A minibinder against a molybdopterin synthase sulfur carrier subunit

The starting design was a helical minibinder of 94 residues, with its first two helices laid against the molybdopterin synthase sulfur carrier subunit from an Alphaproteobacteria bacterium. All structures and outcomes described here were computed, and none was measured in an experiment.

Target sequence: MNIHYFAWMREQIGKSVETESPPAHIDNIDDLLDWLTNLSPAHAEALADRTIIGVAVNKEFVEPGAKLEDGDEVALFPPITGG

Starting design: NNLSAAERRRAEIRRILKSLATLLRMVLRNGLTMSPEDIVEVVKLFAEDFDRKDKRIVVRKFIKIVEKFLKKTKDKRIREYARELIEKLRKLLQ

A model of the two together, with the target as the first chain:
């Protein structure tokens, strides 16, 4: 699973692509965001409000609760309201 | 899969353009939360698996989408943003 950060999220986290693969049991967006949040204080701050984060899986925006599979490409975009 | 390879490619291009338009709408409605450069980086990622011909189709069609937003708005900041985005997208076609 490849995870990409854009805009101020990339700047705050300090990387454009996540360097570690999530555990195999992670199979949905909410569990992925929980895991990413715990990687560092910078991740926790960037991901603090999930309601304003846009998520694309394999180049398509998805609803909360969307399922994830091995090899999926995940892209995270900045807060919708937090400019 | 009951579609030809060409039909699958065209369908994928349409899906990607829909996603890029959705992203642009979110950015324009929420105070320009991503720069034109950031949008270009997303275009490059979403089109990365296409050959040169299809990458150029995605870019040309996305320029047309941005032009439609430019024509619809009177907001000076959004108009300037859209012009800058179009300019950067055109550089990808060089």
């Amino acid at each position: 699973m490849n995870i990409h950060y854009f805009a101020w999220m990339r700047e705050q986290i300090g990387k454009s692509v996540e360097t570690e693969s999530p555990p195999a049991h992670i199979d949905n967006i909410d569990d992925l965001l929980d895991w990413l949040t715990n990687l560092s204080p910078a991740h926790a701050e960037a991901l603090a409000d999930r309601t304003i984060i846009g998520v694309a899986v394999n180049k398509e925006f998805v609803e909360p609760g969307a399922k994830l599979e091995d090899g999926d490409e995940v892209a995270l975009f900045p807060p919708i309201t937090g400019g | 899969n009951n579609l030809s390879a060409a039909e699958r490619r065209r369908a994928e291009i349409r899906r990607i353009l829909k996603s890029l338009a959705t992203l642009l709408r979110m950015v324009l409605r929420n105070g320009l939360t991503m720069s034109p450069e950031d949008i270009v980086e997303v275009v490059k990622l979403f089109a990365e698996d296409f050959d040169r011909k299809d990458k150029r189709i995605v870019v040309r069609k996305f320029i047309k989408i941005v032009e439609k937003f430019l024509k619809k708005t009177k907001d000076k900041r959004i108009r300037e943003y859209a012009r800058e985005l179009i300019e950067k997208l055109r550089k990808l076609l060089q």

On the binder's first helix, Ser19 hydrogen bonded to the backbone of target Lys59, while Thr22, Leu23 and Met26 gathered around target Phe61. Met34, in the following loop, and Val42, on the second helix, rested against target Phe6 and Phe77. Binder Asp38 and Asp49 formed salt bridges with target Arg10 and Lys59, respectively. Each mutant was made from, and compared with, the best binder so far, called the working design.

The first substitution, M26A, was predicted to be tolerated. Binder Met26 had touched target Phe61 and Ile80, and alanine kept neither contact, suggesting that this packing contributed little. The working design stayed as it was, as it did after every tie or loss.

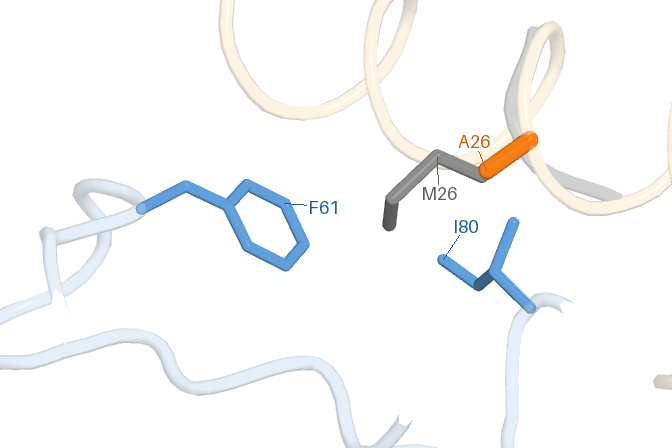
M26A beside target Phe61 and Ile80, with the old side chain in gray, the new one in orange and target residues in blue. Here and below, any dashes link polar atoms that lie close in one sampled model; the text counts only contacts that most of the models share.

S19Y was predicted to impair binding severely. Tyrosine lay against target Glu60 and Phe61 but gave up the serine's hydrogen bond to the Lys59 backbone. A small hydroxyl side chain probably suits this close approach better than a bulky ring.

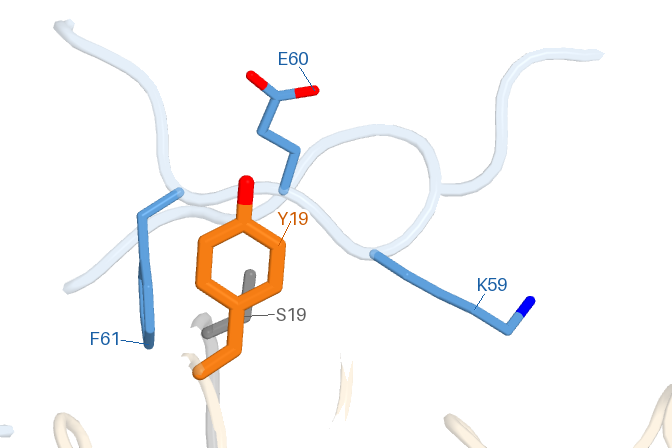
S19Y with target Lys59, Glu60 and Phe61.

With E41D, predicted binding was stronger. Glu41, on the binder's second helix, had only grazed target Phe6, whereas aspartate settled against that ring and formed a salt bridge with target Arg10. The shorter side chain apparently put the same charge in a more useful place. This mutant became the working design.

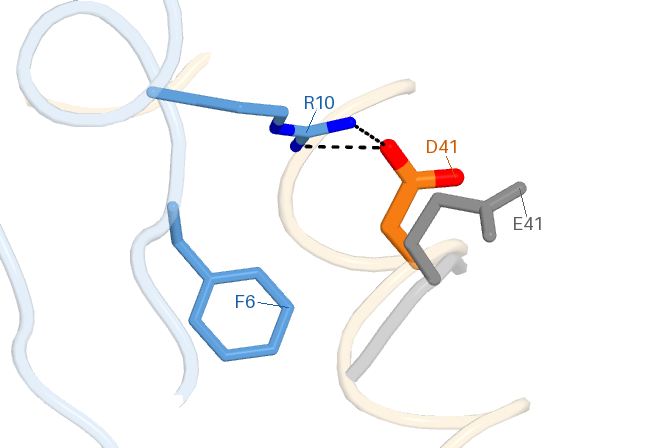
E41D with target Phe6 and Arg10.

V66T left predicted binding essentially unchanged. Neither valine nor the similarly shaped, more polar threonine made lasting contact with the target from this spot on the third helix.

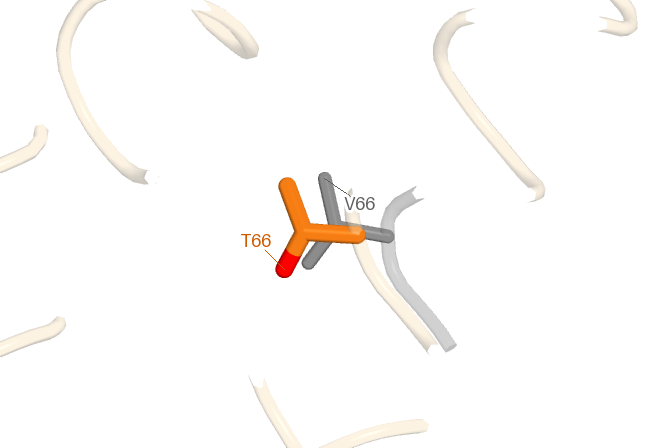
V66T, with no target residue near enough to draw.

M34H was predicted to be damaging. Histidine touched the same target residues as the loop's methionine, Ala7, Phe77 and Pro78, although binder Met26 lost its contact with target Ile80. A polar ring may match this greasy patch less well than a flexible, nonpolar chain.

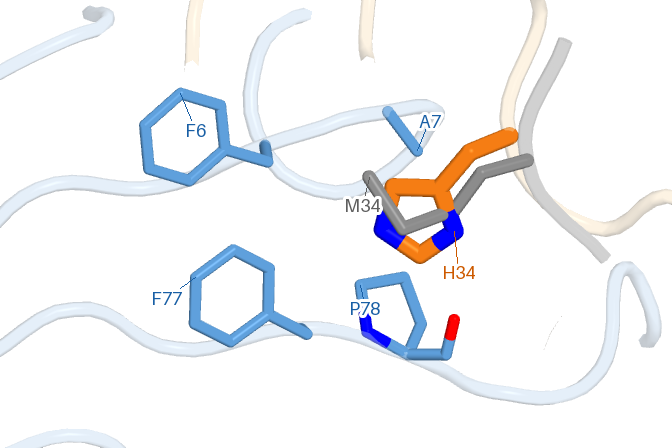
M34H with target Phe6, Ala7, Phe77 and Pro78.

L45F, on the second helix, was predicted to be neutral. Phenylalanine met target His4, Phe6 and Glu73 just as leucine had, so there seemed to be room for a ring but no reward for it.

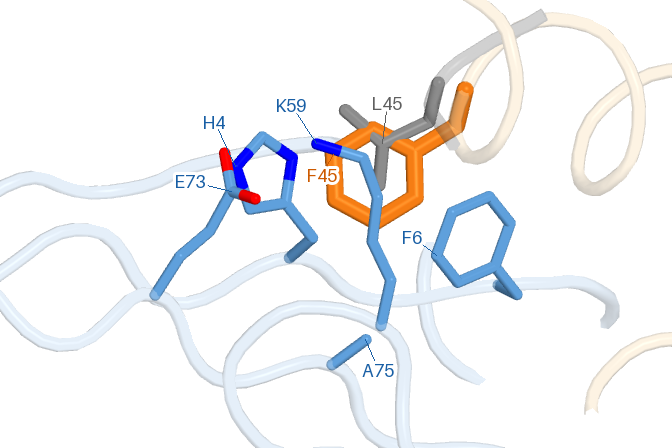
L45F with nearby target residues, including His4, Phe6 and Glu73.

Combining F46S and E48D made predicted binding far weaker. Binder Phe46 had leaned on target Lys59, and binder Glu48 had sat near the like charge of target Glu73. The mutant could not be placed reliably on the target, leaving no new contacts to interpret. Losing the ring is a plausible cause, but this pair alone cannot separate the two substitutions.

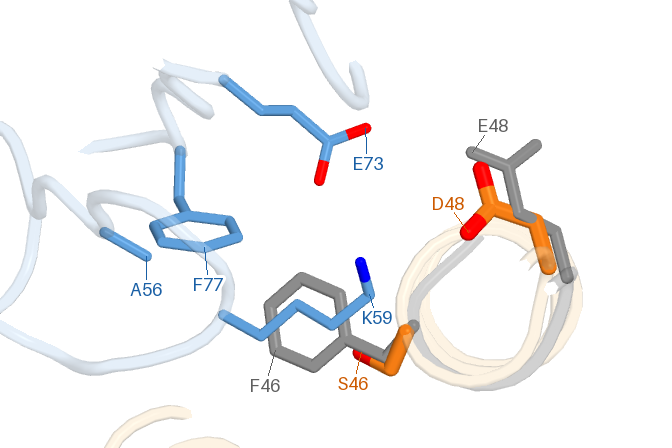
F46S and E48D with target Ala56, Lys59, Glu73 and Phe77.

D38L was predicted to be very damaging. In the working design, binder Asp38 rested on target Ala7 and no longer showed its original salt bridge. Leucine turned to target Phe6 and Pro78 instead. Contacts with target Ile80 and Phe61 appeared elsewhere, but binder Thr22 and Met26 left Phe61, and binder Leu23 left target Phe77. The hydrophobic replacement seems to have shifted how the binder sat.

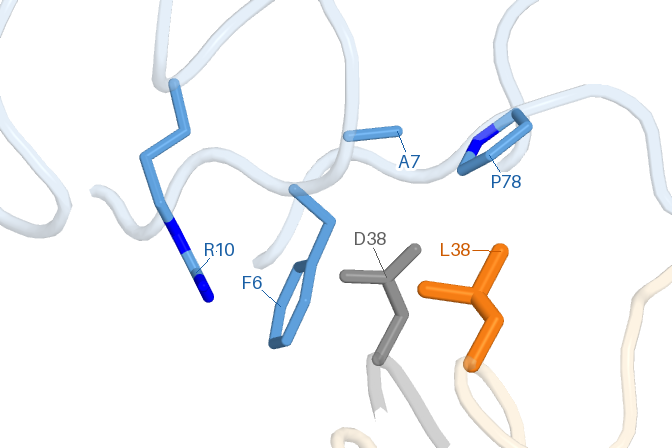
D38L with target Phe6, Ala7, Arg10 and Pro78.

D38S was predicted to impair binding. Serine kept the contact with target Ala7, so the contacts do not explain the loss. One possibility is that aspartate's negative charge still helped near target Arg10, even without a direct salt bridge.

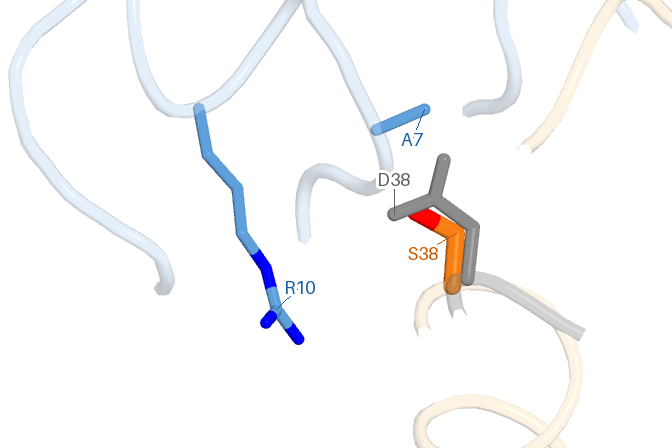
D38S with target Ala7 and Arg10.

Predicted binding was much weaker with D38I. Isoleucine also stayed on target Ala7, and binder Asn30 and Met34 gained contacts with target Ile80. As with leucine, however, binder Leu23 came off target Phe77 and binder Met26 came off target Phe61, again suggesting a less favorable seat for the first helix.

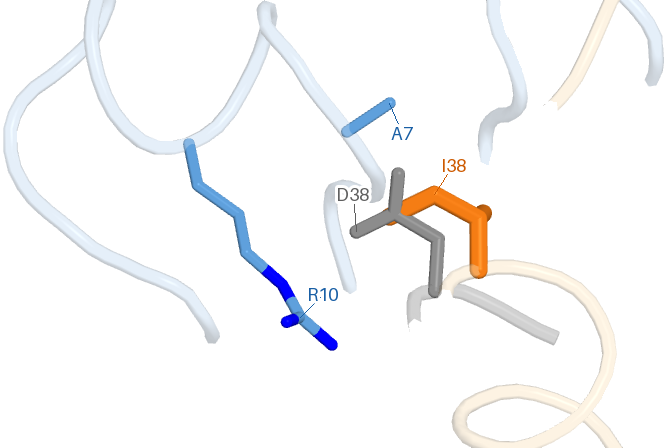
D38I with target Ala7 and Arg10.

D38H weakened predicted binding, although histidine preserved the contact with target Ala7. Every replacement tried here removed the negative charge and fared worse, and the two hydrophobic ones fared worst. Both charge and polarity probably matter at this position.

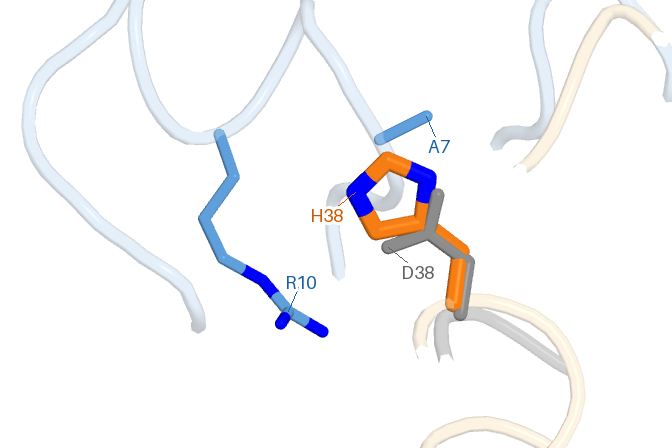
D38H with target Ala7 and Arg10.

S19Y, now made in the design carrying Asp41, was predicted to impair binding sharply. Where serine had bonded to the backbone of target Lys59, the tyrosine mutant gave no dependable bound arrangement, consistent with limited room at this site.

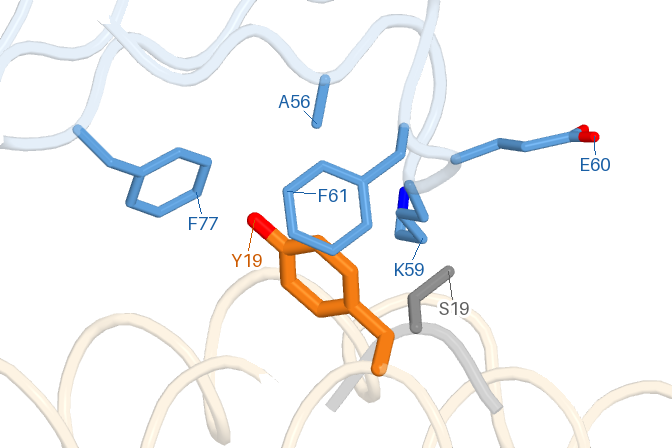
S19Y with nearby target residues, including Lys59, Glu60 and Phe61.

F46L was predicted to be highly damaging. It removed the binder ring that lay against target Lys59, and the mutant's position on the target became uncertain. Since leucine is also hydrophobic, the size or flat face of phenylalanine may be what counts against the lysine's long carbon chain. This also makes F46S the likelier culprit in the earlier pair.

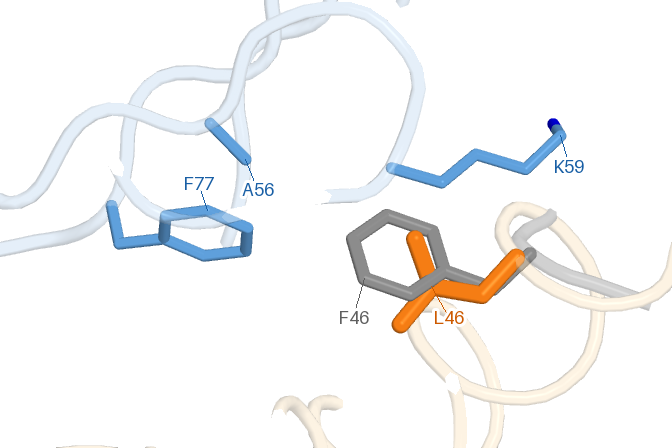
F46L with target Ala56, Lys59 and Phe77.

M26R together with F50L was predicted to be tolerated. Arginine retained methionine's contacts with target Phe61 and Ile80 and added a hydrogen bond to the backbone of target Gly82. Binder position 50, in a loop, had no persistent target contact either way. The extra bond brought no net gain in this pairing, and the mutant was not kept.

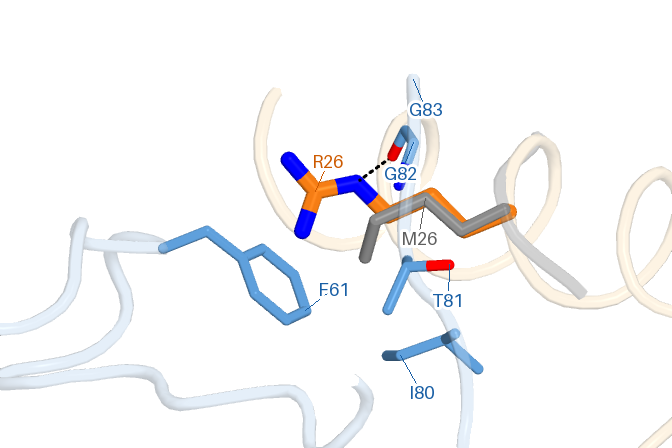
M26R with target Phe61, Ile80, Thr81, Gly82 and Gly83.

M34W led to far weaker predicted binding. Tryptophan held on to target Ala7, Phe77 and Pro78 and also reached Phe6 and Ile80, but binder Leu23 lost target Phe77 and binder Met26 lost target Phe61. The large ring may have won its own contacts by wedging the first helix away.

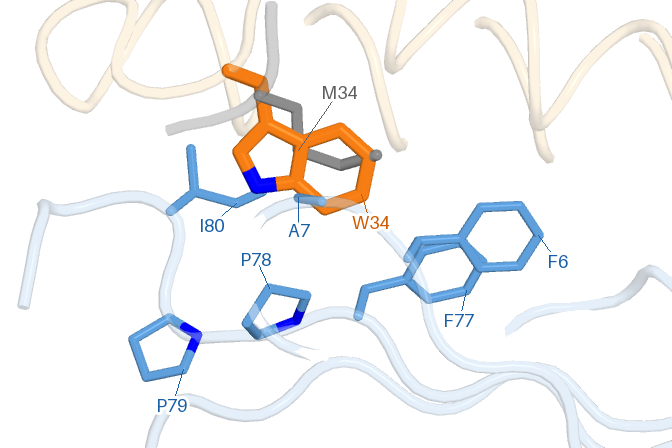
M34W with target Phe6, Ala7 and Phe77 through Ile80.

M26R together with S35G was predicted to improve binding. Arginine again preserved the contacts with target Phe61 and Ile80, and this time both lay against Gly82 and bonded to its backbone. Binder Arg29 also gained a contact with target Gly83. Neither serine nor glycine at binder position 35 steadily touched the target, though glycine may have let that loop adjust. Neither substitution was tested alone, so the gain belongs to the pair, and both entered the working design.

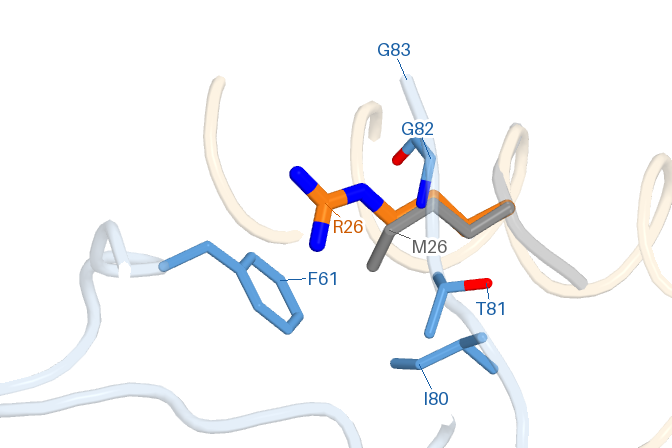
M26R with target Phe61, Ile80, Thr81, Gly82 and Gly83.

A5P with A47S made little difference to predicted binding. These positions, on the binder's first and second helices, had no stable target contact before or after, and the pair was not carried forward.

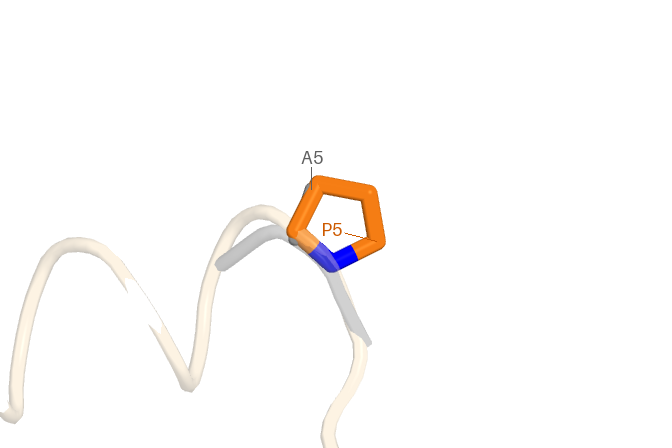
A5P, with no target residue near enough to draw.

A5P with I78V was predicted to be tolerated. Like position 5, position 78 on the binder's fourth helix did not engage the target with either side chain, and the working design was unchanged.

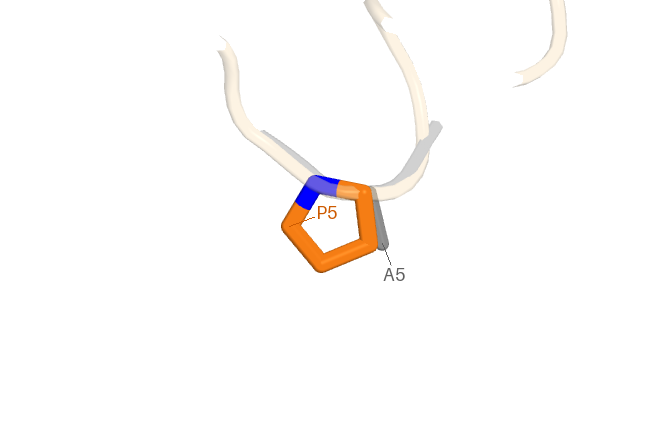
A5P, with no target residue close enough to appear.

The best design overall therefore carried E41D, M26R and S35G. Its predicted binding was far stronger than that of the starting design, and its interface was modelled with confidence.

Final design: NNLSAAERRRAEIRRILKSLATLLRRVLRNGLTMGPEDIVDVVKLFAEDFDRKDKRIVVRKFIKIVEKFLKKTKDKRIREYARELIEKLRKLLQ

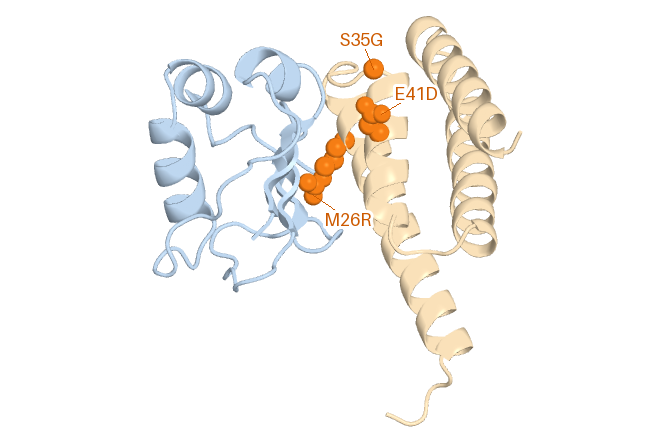
The final complex, with the target in pale blue, the binder in pale orange and side chains that differ from the start as orange spheres.

Against this target, the predictions favor moderately sized nonpolar side chains over the patch formed by Phe6, Ala7, Phe61, Phe77 and Pro78. Binder Leu23, Met34, Val42 and Leu45 supplied that cover. Position 45 accepted phenylalanine, but position 34 did better with methionine than with histidine or tryptophan. Around target Lys59, they favor a small hydrogen bonding residue at binder position 19 and phenylalanine at 46, alongside the salt bridge from binder Asp49, which was never varied. Near target Arg10, they favor aspartate at both binder positions 38 and 41.

The target's tail, from Pro79 to Gly83, offers backbone hydrogen bonds, which binder Arg26, Arg29, Asn30 and Thr33 took up in the final model, although Arg26 came with a gain only beside Gly35. The predictions argue against a bulky ring at binder position 19 or 34, a smaller side chain at 46, and any of the tested replacements for Asp38, especially hydrophobic ones. Extra contacts were a poor trade whenever they came with the first helix losing part of its packing against target Phe61 and Phe77.